Target, a histidine kinase from Bacillota (possibly a single domain of it): MTEDELLENASKLTSITNQLKLISRLIENVEYARLSGDEPTVFYQINSGLLGIINEGLVDIQEVIKGVSDEICPD

Starting antibody Fv, with heavy (H:) and light (L:) chains each numbered sequentially: VH: QVQLPESGPRLVKPSETLSLTCSVSGESISKSRYIWTWIRQHPGKGLEWIGNIFARGFTNYSPSLKTRLTISIDTSKNQFYLRLNSATAADTAVYYCARIKLSIIEGFLLPLGLDVWGQGTTVTVSS VL: DIVMTQSPLSLPVTPGEPASISCRSSQSVQLSEDINPLDWYLQKPGQSPQLLIYLASNRASGVPDRFSGSGSGTYFTLKISRVEAEDVGVYYCMQELMLPPTFGQGTKVEIK

The predicted pose of the binder on its target:
Amino acid sequence: MTEDELLENASKLTSITNQLKLISRLIENVEYARLSGDEPTVFYQINSGLLGIINEGLVDIQEVIKGVSDEICPD
Amino acid sequence: QVQLPESGPRLVKPSETLSLTCSVSGESISKSRYIWTWIRQHPGKGLEWIGNIFARGFTNYSPSLKTRLTISIDTSKNQFYLRLNSATAADTAVYYCARIKLSIIEGFLLPLGLDVWGQGTTVTVSS
Amino acid sequence: DIVMTQSPLSLPVTPGEPASISCRSSQSVQLSEDINPLDWYLQKPGQSPQLLIYLASNRASGVPDRFSGSGSGTYFTLKISRVEAEDVGVYYCMQELMLPPTFGQGTKVEIK
Repeated sequence: MTEDELLENASKLTSITNQLKLISRLIENVEYARLSGDEPTVFYQINSGLLGIINEGLVDIQEVIKGVSDEICPD
Repeated sequence: QVQLPESGPRLVKPSETLSLTCSVSGESISKSRYIWTWIRQHPGKGLEWIGNIFARGFTNYSPSLKTRLTISIDTSKNQFYLRLNSATAADTAVYYCARIKLSIIEGFLLPLGLDVWGQGTTVTVSS
Repeated sequence: DIVMTQSPLSLPVTPGEPASISCRSSQSVQLSEDINPLDWYLQKPGQSPQLLIYLASNRASGVPDRFSGSGSGTYFTLKISRVEAEDVGVYYCMQELMLPPTFGQGTKVEIK
């Protein structure tokens, strides 16, 4: 693996960390609303497709991780 | 340039099914950040929301139409559809398809309004 | 369902003068202190509606800055600082907080 390929893969992993932080913030906000009894906020987030957006983000992260793993592991 | 032309029969007989297609161009319908929407406008009247669909097939329907209404999506054709069973004269209207873009703002998922509309298609329900 | 009531229903205007349209909801459409899912649309004669304002106060792309939105909770206002001839048509508010999303009945703006 070249130095350029290592740096590219490290950049992909850093981007994943930022995506995970965004997903965590979405989850924290809706959970805070639920624990606070703010049902309108919870319903609004679910009806706007929050769970679908989170799932798509996680699938994208999985695809990037698989890509990096395949480049590091020469199977 | 995103465009949302509506198509389908312009005359529907009472008791038959009203069926419309929205063909999306300039954008992939499979992106989860969009909600695909049907709106109608009765002659000389205001706008009425009919329902919406997400890329993964989740739907919401107007309570007044729910028992007769099906909205579906075909991501391979980049199209979504309206099907309204048991049509009556009260279903005569201009039908629009439209798009909502979702954005994450301050840790919330927020709709940014119906930012792209089709040109509309007039459907008449008459003998 | 949240009922959206617009005032006035008809608004004759003189070009160059300001105009104001209000929209009142039967229930609060406020999500948080600064977030109100309330849109404004303009339907020009013979055209599809076009988005003017989203989230109560944000102008959509390409909308002139003479249009501004304000308000929160149950009362919202669309203002046109200097009306132009191209601004004629029917203006609608719409709430997106609760299913089903609901429109106001419309305000027809026309040159007097």

All structures and binding effects described here are computed predictions, not measurements.

## Variant 1

When H:Leu109Phe is introduced into the starting design, predicted binding to the target declines. Neither design has a reliably modelled position on the target, so no contact explains the loss. This CDR-H3 site may tolerate a rigid aromatic ring less well than leucine. The starting design stays the running best.

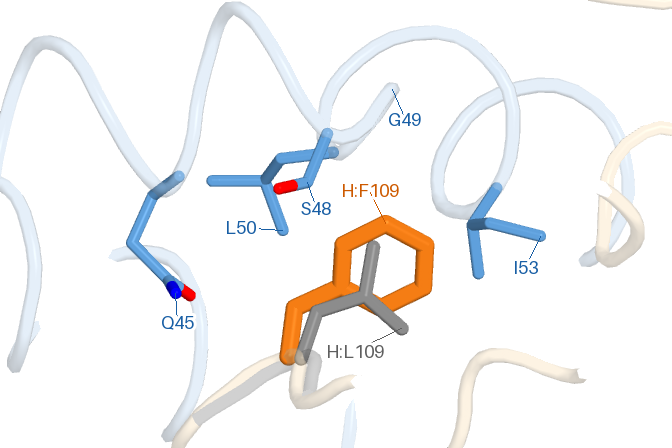
H:Leu109Phe, with the old side chain in gray, the new one in orange, and target Gln45, Ser48, Gly49, Leu50 and Ile53 in blue. Dashes in these pictures mark polar contacts in a single prediction; a bond that most other predictions lack is treated as absent in the text.

## Variant 2

In comparison to the running best, the binder carrying L:Gln30Leu/L:Leu31Phe shows essentially no change in predicted affinity. The pair makes CDR-L1 more hydrophobic, but the binding mode remains unresolved, and neither substitution is kept.

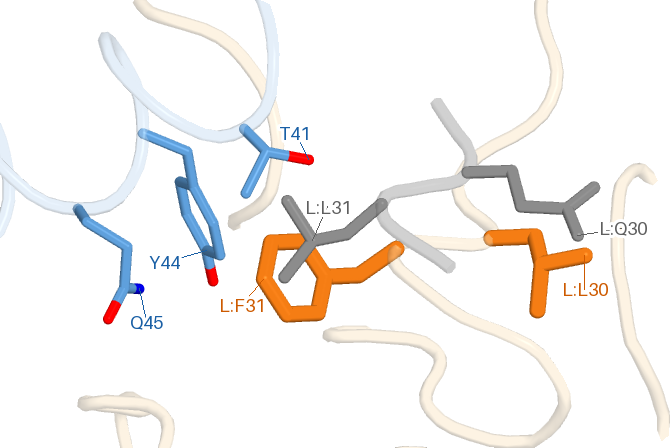
L:Gln30Leu/L:Leu31Phe with target Thr41, Tyr44 and Gln45.

## Variant 3

With H:Arg33Tyr/H:Leu109Tyr, modelled binding comes out weaker than for the running best. CDR-H1 loses a positive charge, and CDR-H3 again receives an aromatic ring. The result agrees with that of H:Leu109Phe, although either substitution could be responsible and no dependable contacts are available.

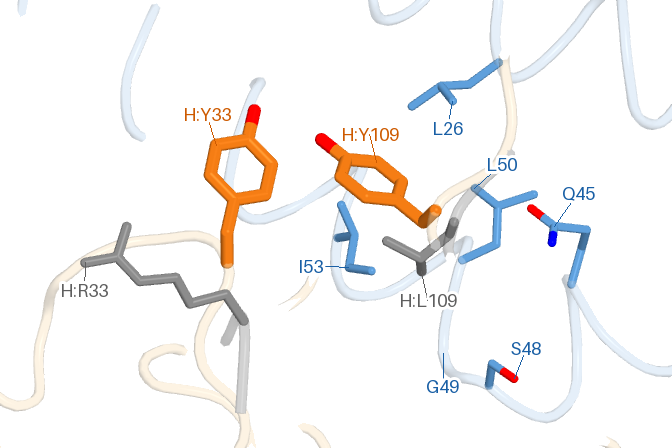
H:Arg33Tyr/H:Leu109Tyr with target residues including Leu26, Gln45, Ser48 and Ile53.

## Variant 4

Swapping in H:Phe108Leu gives a weaker predicted binder. This CDR-H3 side chain stays hydrophobic but loses its ring, suggesting that size or a flat aromatic face matters here. The complex is too uncertain to identify a partner.

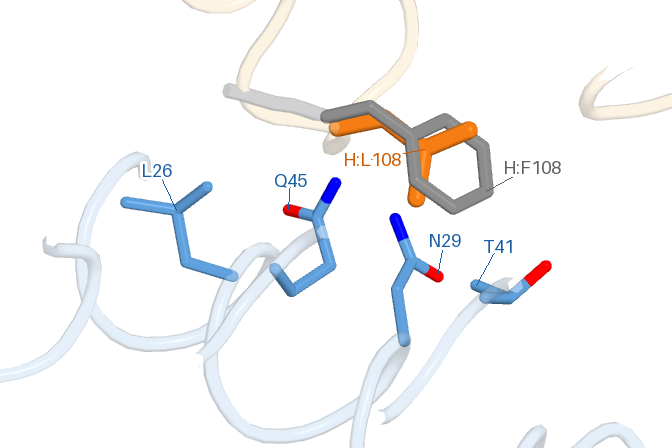
H:Phe108Leu with target Leu26, Asn29, Thr41 and Gln45.

## Variant 5

The H:Arg56Ala substitution seems to do little to predicted binding and is not retained. The long, positively charged CDR-H2 side chain appears dispensable in this background, where the antibody has no settled placement on the target.

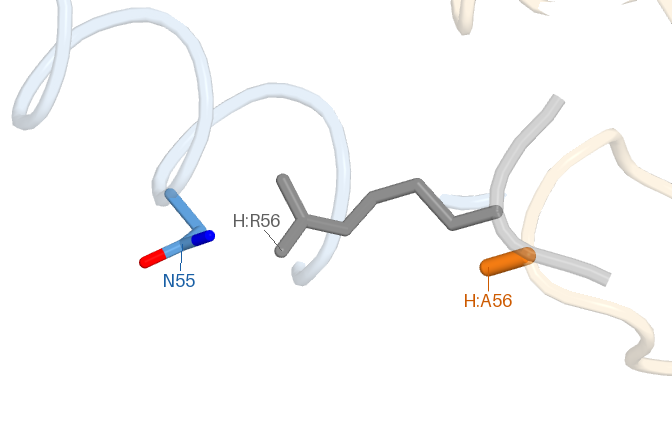
H:Arg56Ala with target Asn55.

## Variant 6

For L:Leu31Trp, the computed result is weaker binding. Phenylalanine at this CDR-L1 position is tolerated alongside L:Gln30Leu, so the larger indole may exceed the available space, though no reliable structure confirms this.

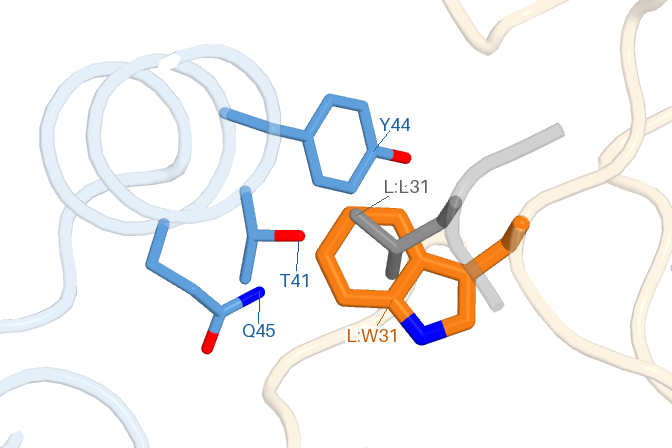
L:Leu31Trp with target Thr41, Tyr44 and Gln45.

## Variant 7

When H:Ser32Pro is introduced into the running best, predicted binding declines. Proline removes both the hydroxyl and the backbone amide hydrogen, and it restricts the shape of CDR-H1. With the contacts undefined, these effects cannot be separated.

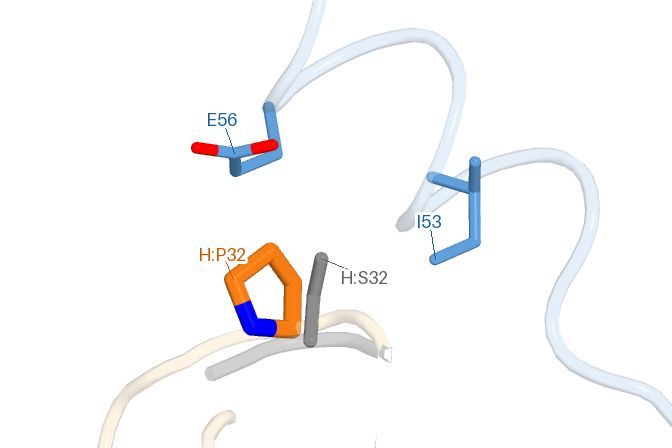
H:Ser32Pro with target Ile53 and Glu56.

## Variant 8

Compared with the running best, the binder carrying H:Phe54Thr shows about the same predicted affinity, and the substitution is dropped. Its placement remains uncertain, but tolerance of a small polar residue suggests that this CDR-H2 ring contributes little.

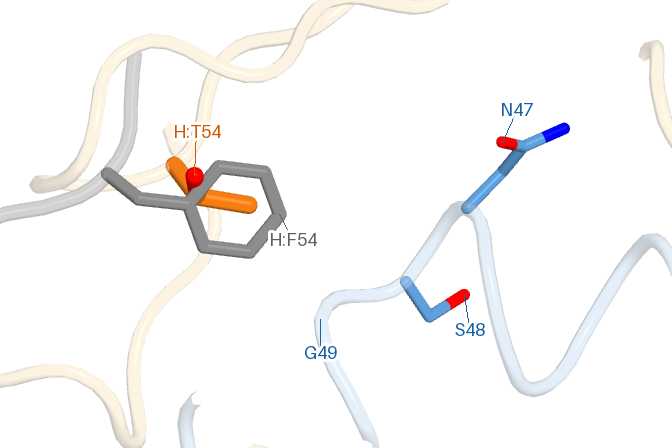
H:Phe54Thr with target Asn47, Ser48 and Gly49.

## Variant 9

With H:Leu102Phe, computed binding comes out weaker than for the running best. Both residues are hydrophobic, which points to bulk or shape as the difficulty at this CDR-H3 site. The models offer no trustworthy contacts to test that reading.

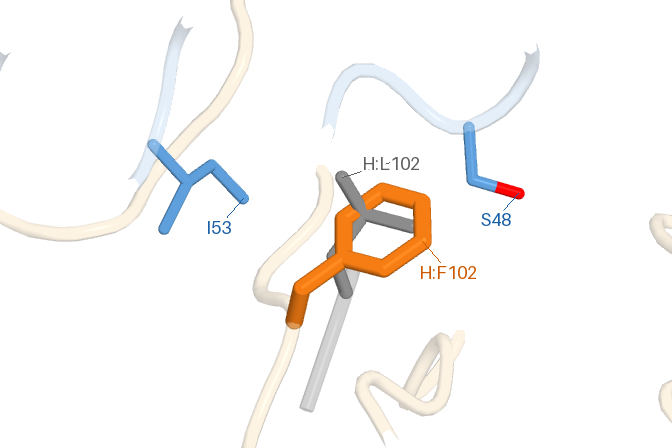
H:Leu102Phe with target Ser48 and Ile53.

## Variant 10

Swapping in L:Pro37Met leaves a binder that is expected to be weaker. Replacing the constrained proline ring with a flexible chain may loosen CDR-L1, an inference from chemistry alone because the interface is unresolved.

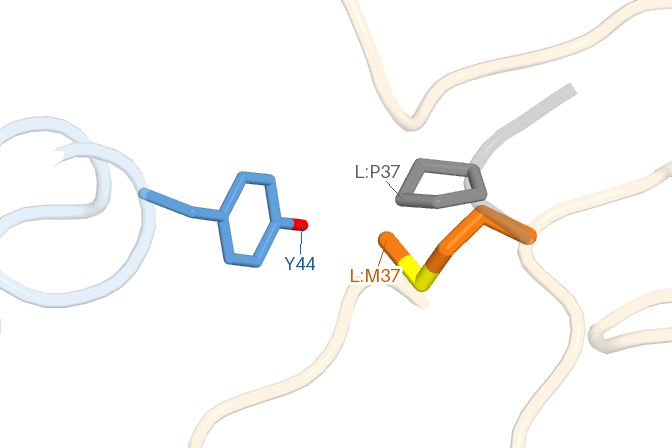
L:Pro37Met with target Tyr44.

## Variant 11

The H:Gly107Thr substitution seems to hurt predicted binding. Glycine permits backbone angles that a β-branched residue adopts poorly, and CDR-H3 may need that freedom. Again, neither complex is modelled with confidence.

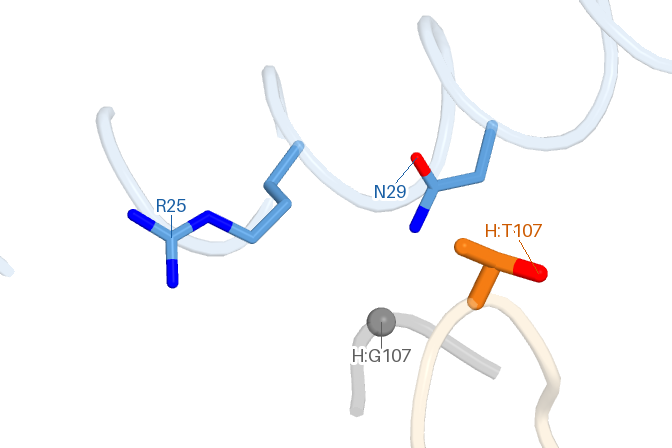
H:Gly107Thr with target Arg25 and Asn29.

## Variant 12

Computation for H:Phe108His/H:Leu109Val gives weaker binding, so the starting design is still the running best. Both substitutions reduce the hydrophobic surface of CDR-H3, a plausible cause of the loss. Their separate effects are unknown, as are their contacts.

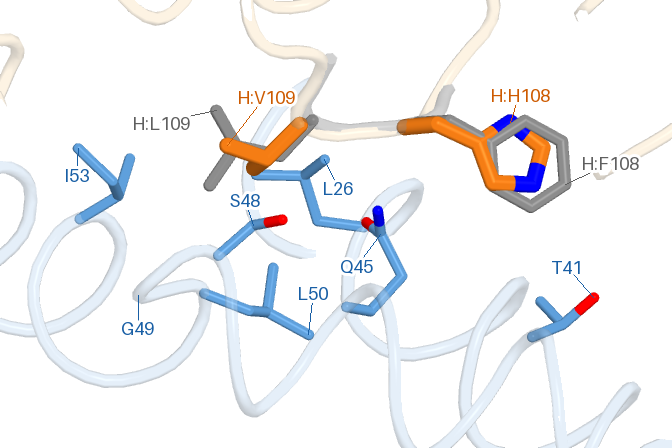
H:Phe108His/H:Leu109Val with target residues including Leu26, Gln45, Leu50 and Ile53.

## Variant 13

When L:Glu96Leu is introduced into the running best, predicted binding improves, and the substitution is carried forward. The antibody now takes up a well-defined position on the target.

The new CDR-L3 leucine only grazes target Tyr44, so direct packing hardly explains the gain. A likelier reason is removal of the glutamate's charge, which may be costly to bury near the interface or may disturb the neighboring loops.

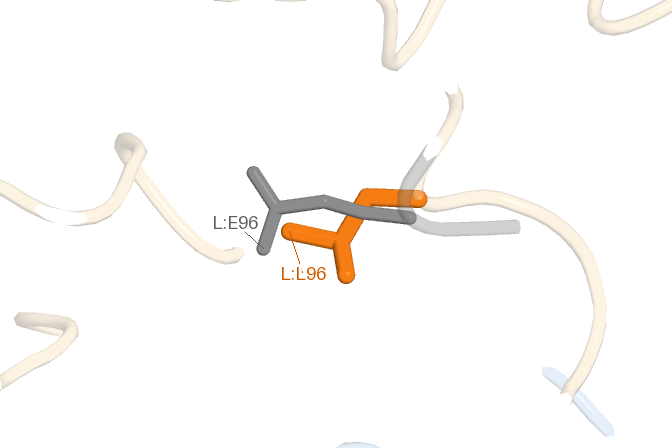
L:Glu96Leu, with no target residue near enough to be drawn.

## Variant 14

In comparison to the new running best, the binder carrying H:Ser32Ala shows no appreciable change in predicted affinity. The CDR-H1 serine hydrogen-bonds to target Glu56. Alanine bonds to the same residue through its backbone and rests against target Ile53 and Glu56, while H:Leu102 gains contact with target Ser48.

The hydroxyl therefore appears unnecessary. A role for the backbone would also fit the earlier loss with proline, which cannot donate a hydrogen bond. Serine is retained.

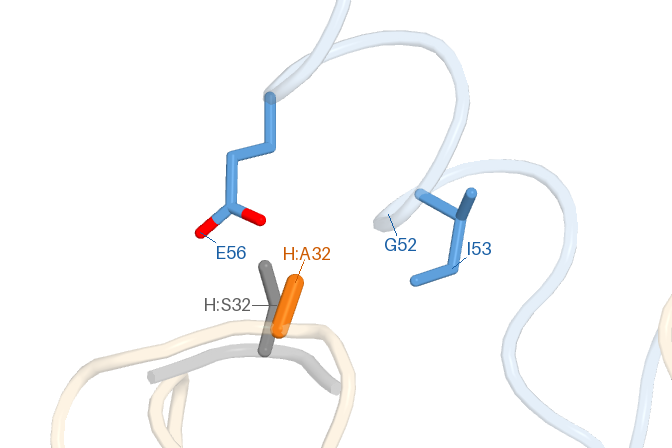
H:Ser32Ala with target Gly52, Ile53 and Glu56.

## Variant 15

With H:Leu102Tyr/H:Gly107Arg, modelled binding comes out far weaker than for the running best. Beforehand, H:Leu102 lies against target Ile53, and the backbone of H:Gly107 hydrogen-bonds to target Asn29. Afterward, the antibody can no longer be placed reliably.

Larger side chains may crowd CDR-H3 away from the target helices. This fits the losses with H:Leu102Phe and H:Gly107Thr, although the pair does not reveal which substitution costs more. Both are discarded.

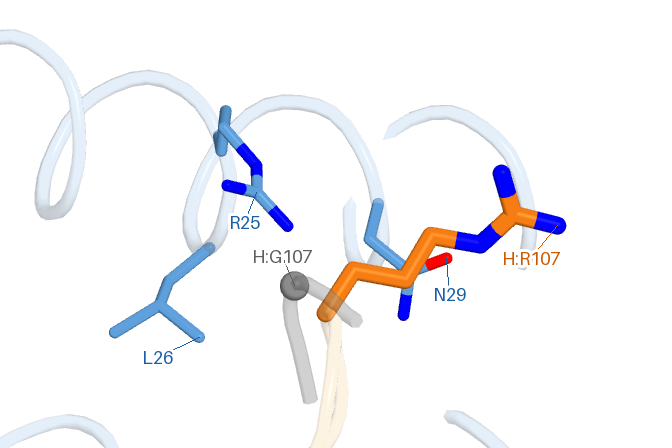
H:Gly107Arg with target Arg25, Leu26 and Asn29.

## Variant 16

Swapping in L:Leu97Ile produces a much weaker predicted binder. The CDR-L3 leucine sits against target Tyr44, whereas the isoleucine variant loses its defined binding mode. Because the two residues are isomers, shape is the probable cause: branching next to the backbone may distort the loop or spoil its fit against the tyrosine ring.

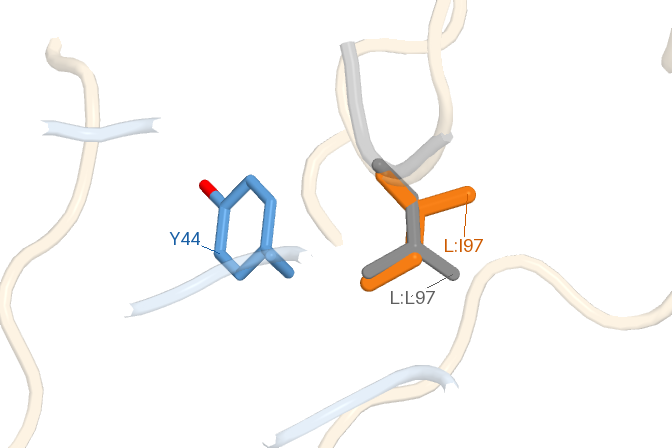
L:Leu97Ile with target Tyr44.

## Variant 17

The L:Leu96Phe/L:Leu97Phe change seems to help predicted binding greatly, and this variant becomes the running best. L:Phe96, like the leucine before it, makes only marginal contact with target Tyr44. L:Phe97 keeps the packing against Tyr44 and extends it to target Pro40 and Thr41. In CDR-H2, H:Asn60 also gains a hydrogen bond to the backbone of target Asn47.

Phenylalanine lacks isoleucine's β-branch and offers a broad face suited to proline and tyrosine rings. The contacts thus suggest a role for L:Phe97, but neither substitution is tested alone, so the gain belongs to the pair.

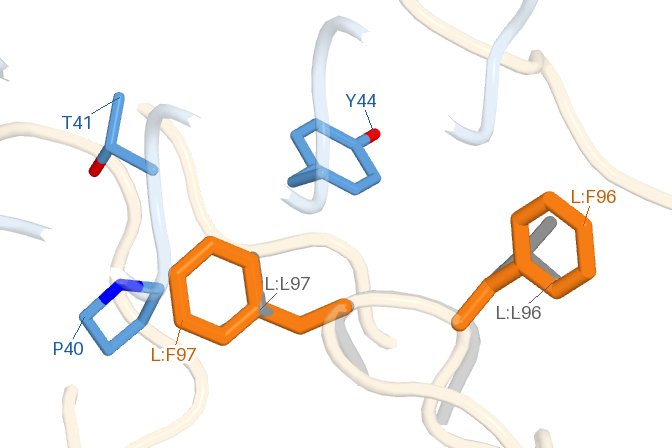
L:Leu96Phe/L:Leu97Phe with target Pro40, Thr41 and Tyr44.

## Variant 18

For H:Phe54Gln, the computed result is tighter binding, and the substitution is kept. Phenylalanine lies over target Ser48 and Gly49, whereas glutamine hydrogen-bonds to the Ser48 backbone. Nearby, H:Arg56 gains a hydrogen bond to the backbone of target Gly49, and H:Phe58 settles against target Asn47 and Gly49. Packing is lost between H:Leu109 and target Gly49, and between L:Leu99 and target Asn47.

These small target residues leave their backbone accessible, which probably suits a polar amide better than a ring. Threonine, neutral in the starting background, may be too short to make the same bond.

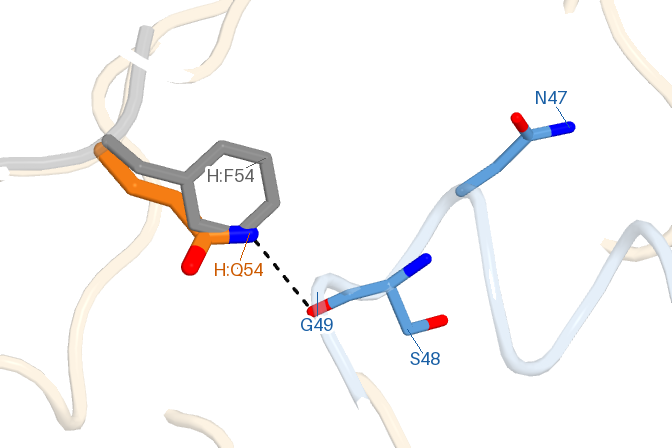
H:Phe54Gln with target Asn47, Ser48 and Gly49.

## Final design

Variant 18 is the best design overall. It differs from the start by H:Phe54Gln/L:Glu96Phe/L:Leu97Phe and is predicted to bind far more strongly, through a confidently modelled interface.

Final sequence: VH: QVQLPESGPRLVKPSETLSLTCSVSGESISKSRYIWTWIRQHPGKGLEWIGNIQARGFTNYSPSLKTRLTISIDTSKNQFYLRLNSATAADTAVYYCARIKLSIIEGFLLPLGLDVWGQGTTVTVSS VL: DIVMTQSPLSLPVTPGEPASISCRSSQSVQLSEDINPLDWYLQKPGQSPQLLIYLASNRASGVPDRFSGSGSGTYFTLKISRVEAEDVGVYYCMQFFMLPPTFGQGTKVEIK

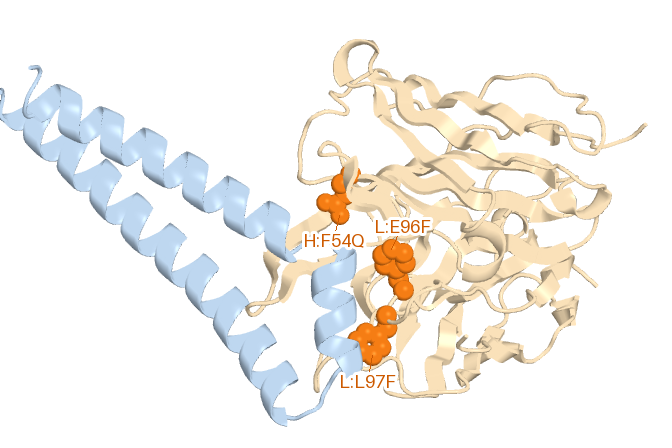
The final complex, with the target in pale blue, the binder in pale orange and the side chains that differ from the start as orange spheres.

## What the target wants from a binder

The predictions favor hydrophobic packing around target Tyr44, supplied by L:Leu31, L:Pro37, L:Phe97, H:Leu110 and H:Pro111. In CDR-L3, they prefer an uncharged, hydrophobic residue to glutamate at L:96, and the best combination tried is phenylalanine at both L:96 and L:97.

Along target Asn47 to Gly49, they favor polar CDR-H2 side chains that reach the backbone: H:Gln54, H:Arg56 and H:Asn60, with H:Phe58 packing alongside. At H:32, serine or alanine supports a hydrogen bond to target Glu56.

In CDR-H3, the models favor the original residues. The backbones of H:Glu106 and H:Gly107 bond to target Asn29, H:Ile104 meets target Leu26, and the H:Phe108 ring covers target Asn29 and Gln45. H:Leu109 bonds to target Gln45 through its backbone and fits against target Ser48, Leu50 and Ile53.

The predictions argue against aromatic rings at H:102 and H:109, larger residues in place of H:Gly107, smaller ones in place of H:Phe108, and isoleucine at L:97. They also disfavor proline at H:32, tryptophan at L:31 and methionine at L:37. Most of these losses arise in designs without a settled binding mode, so their structural explanations remain tentative.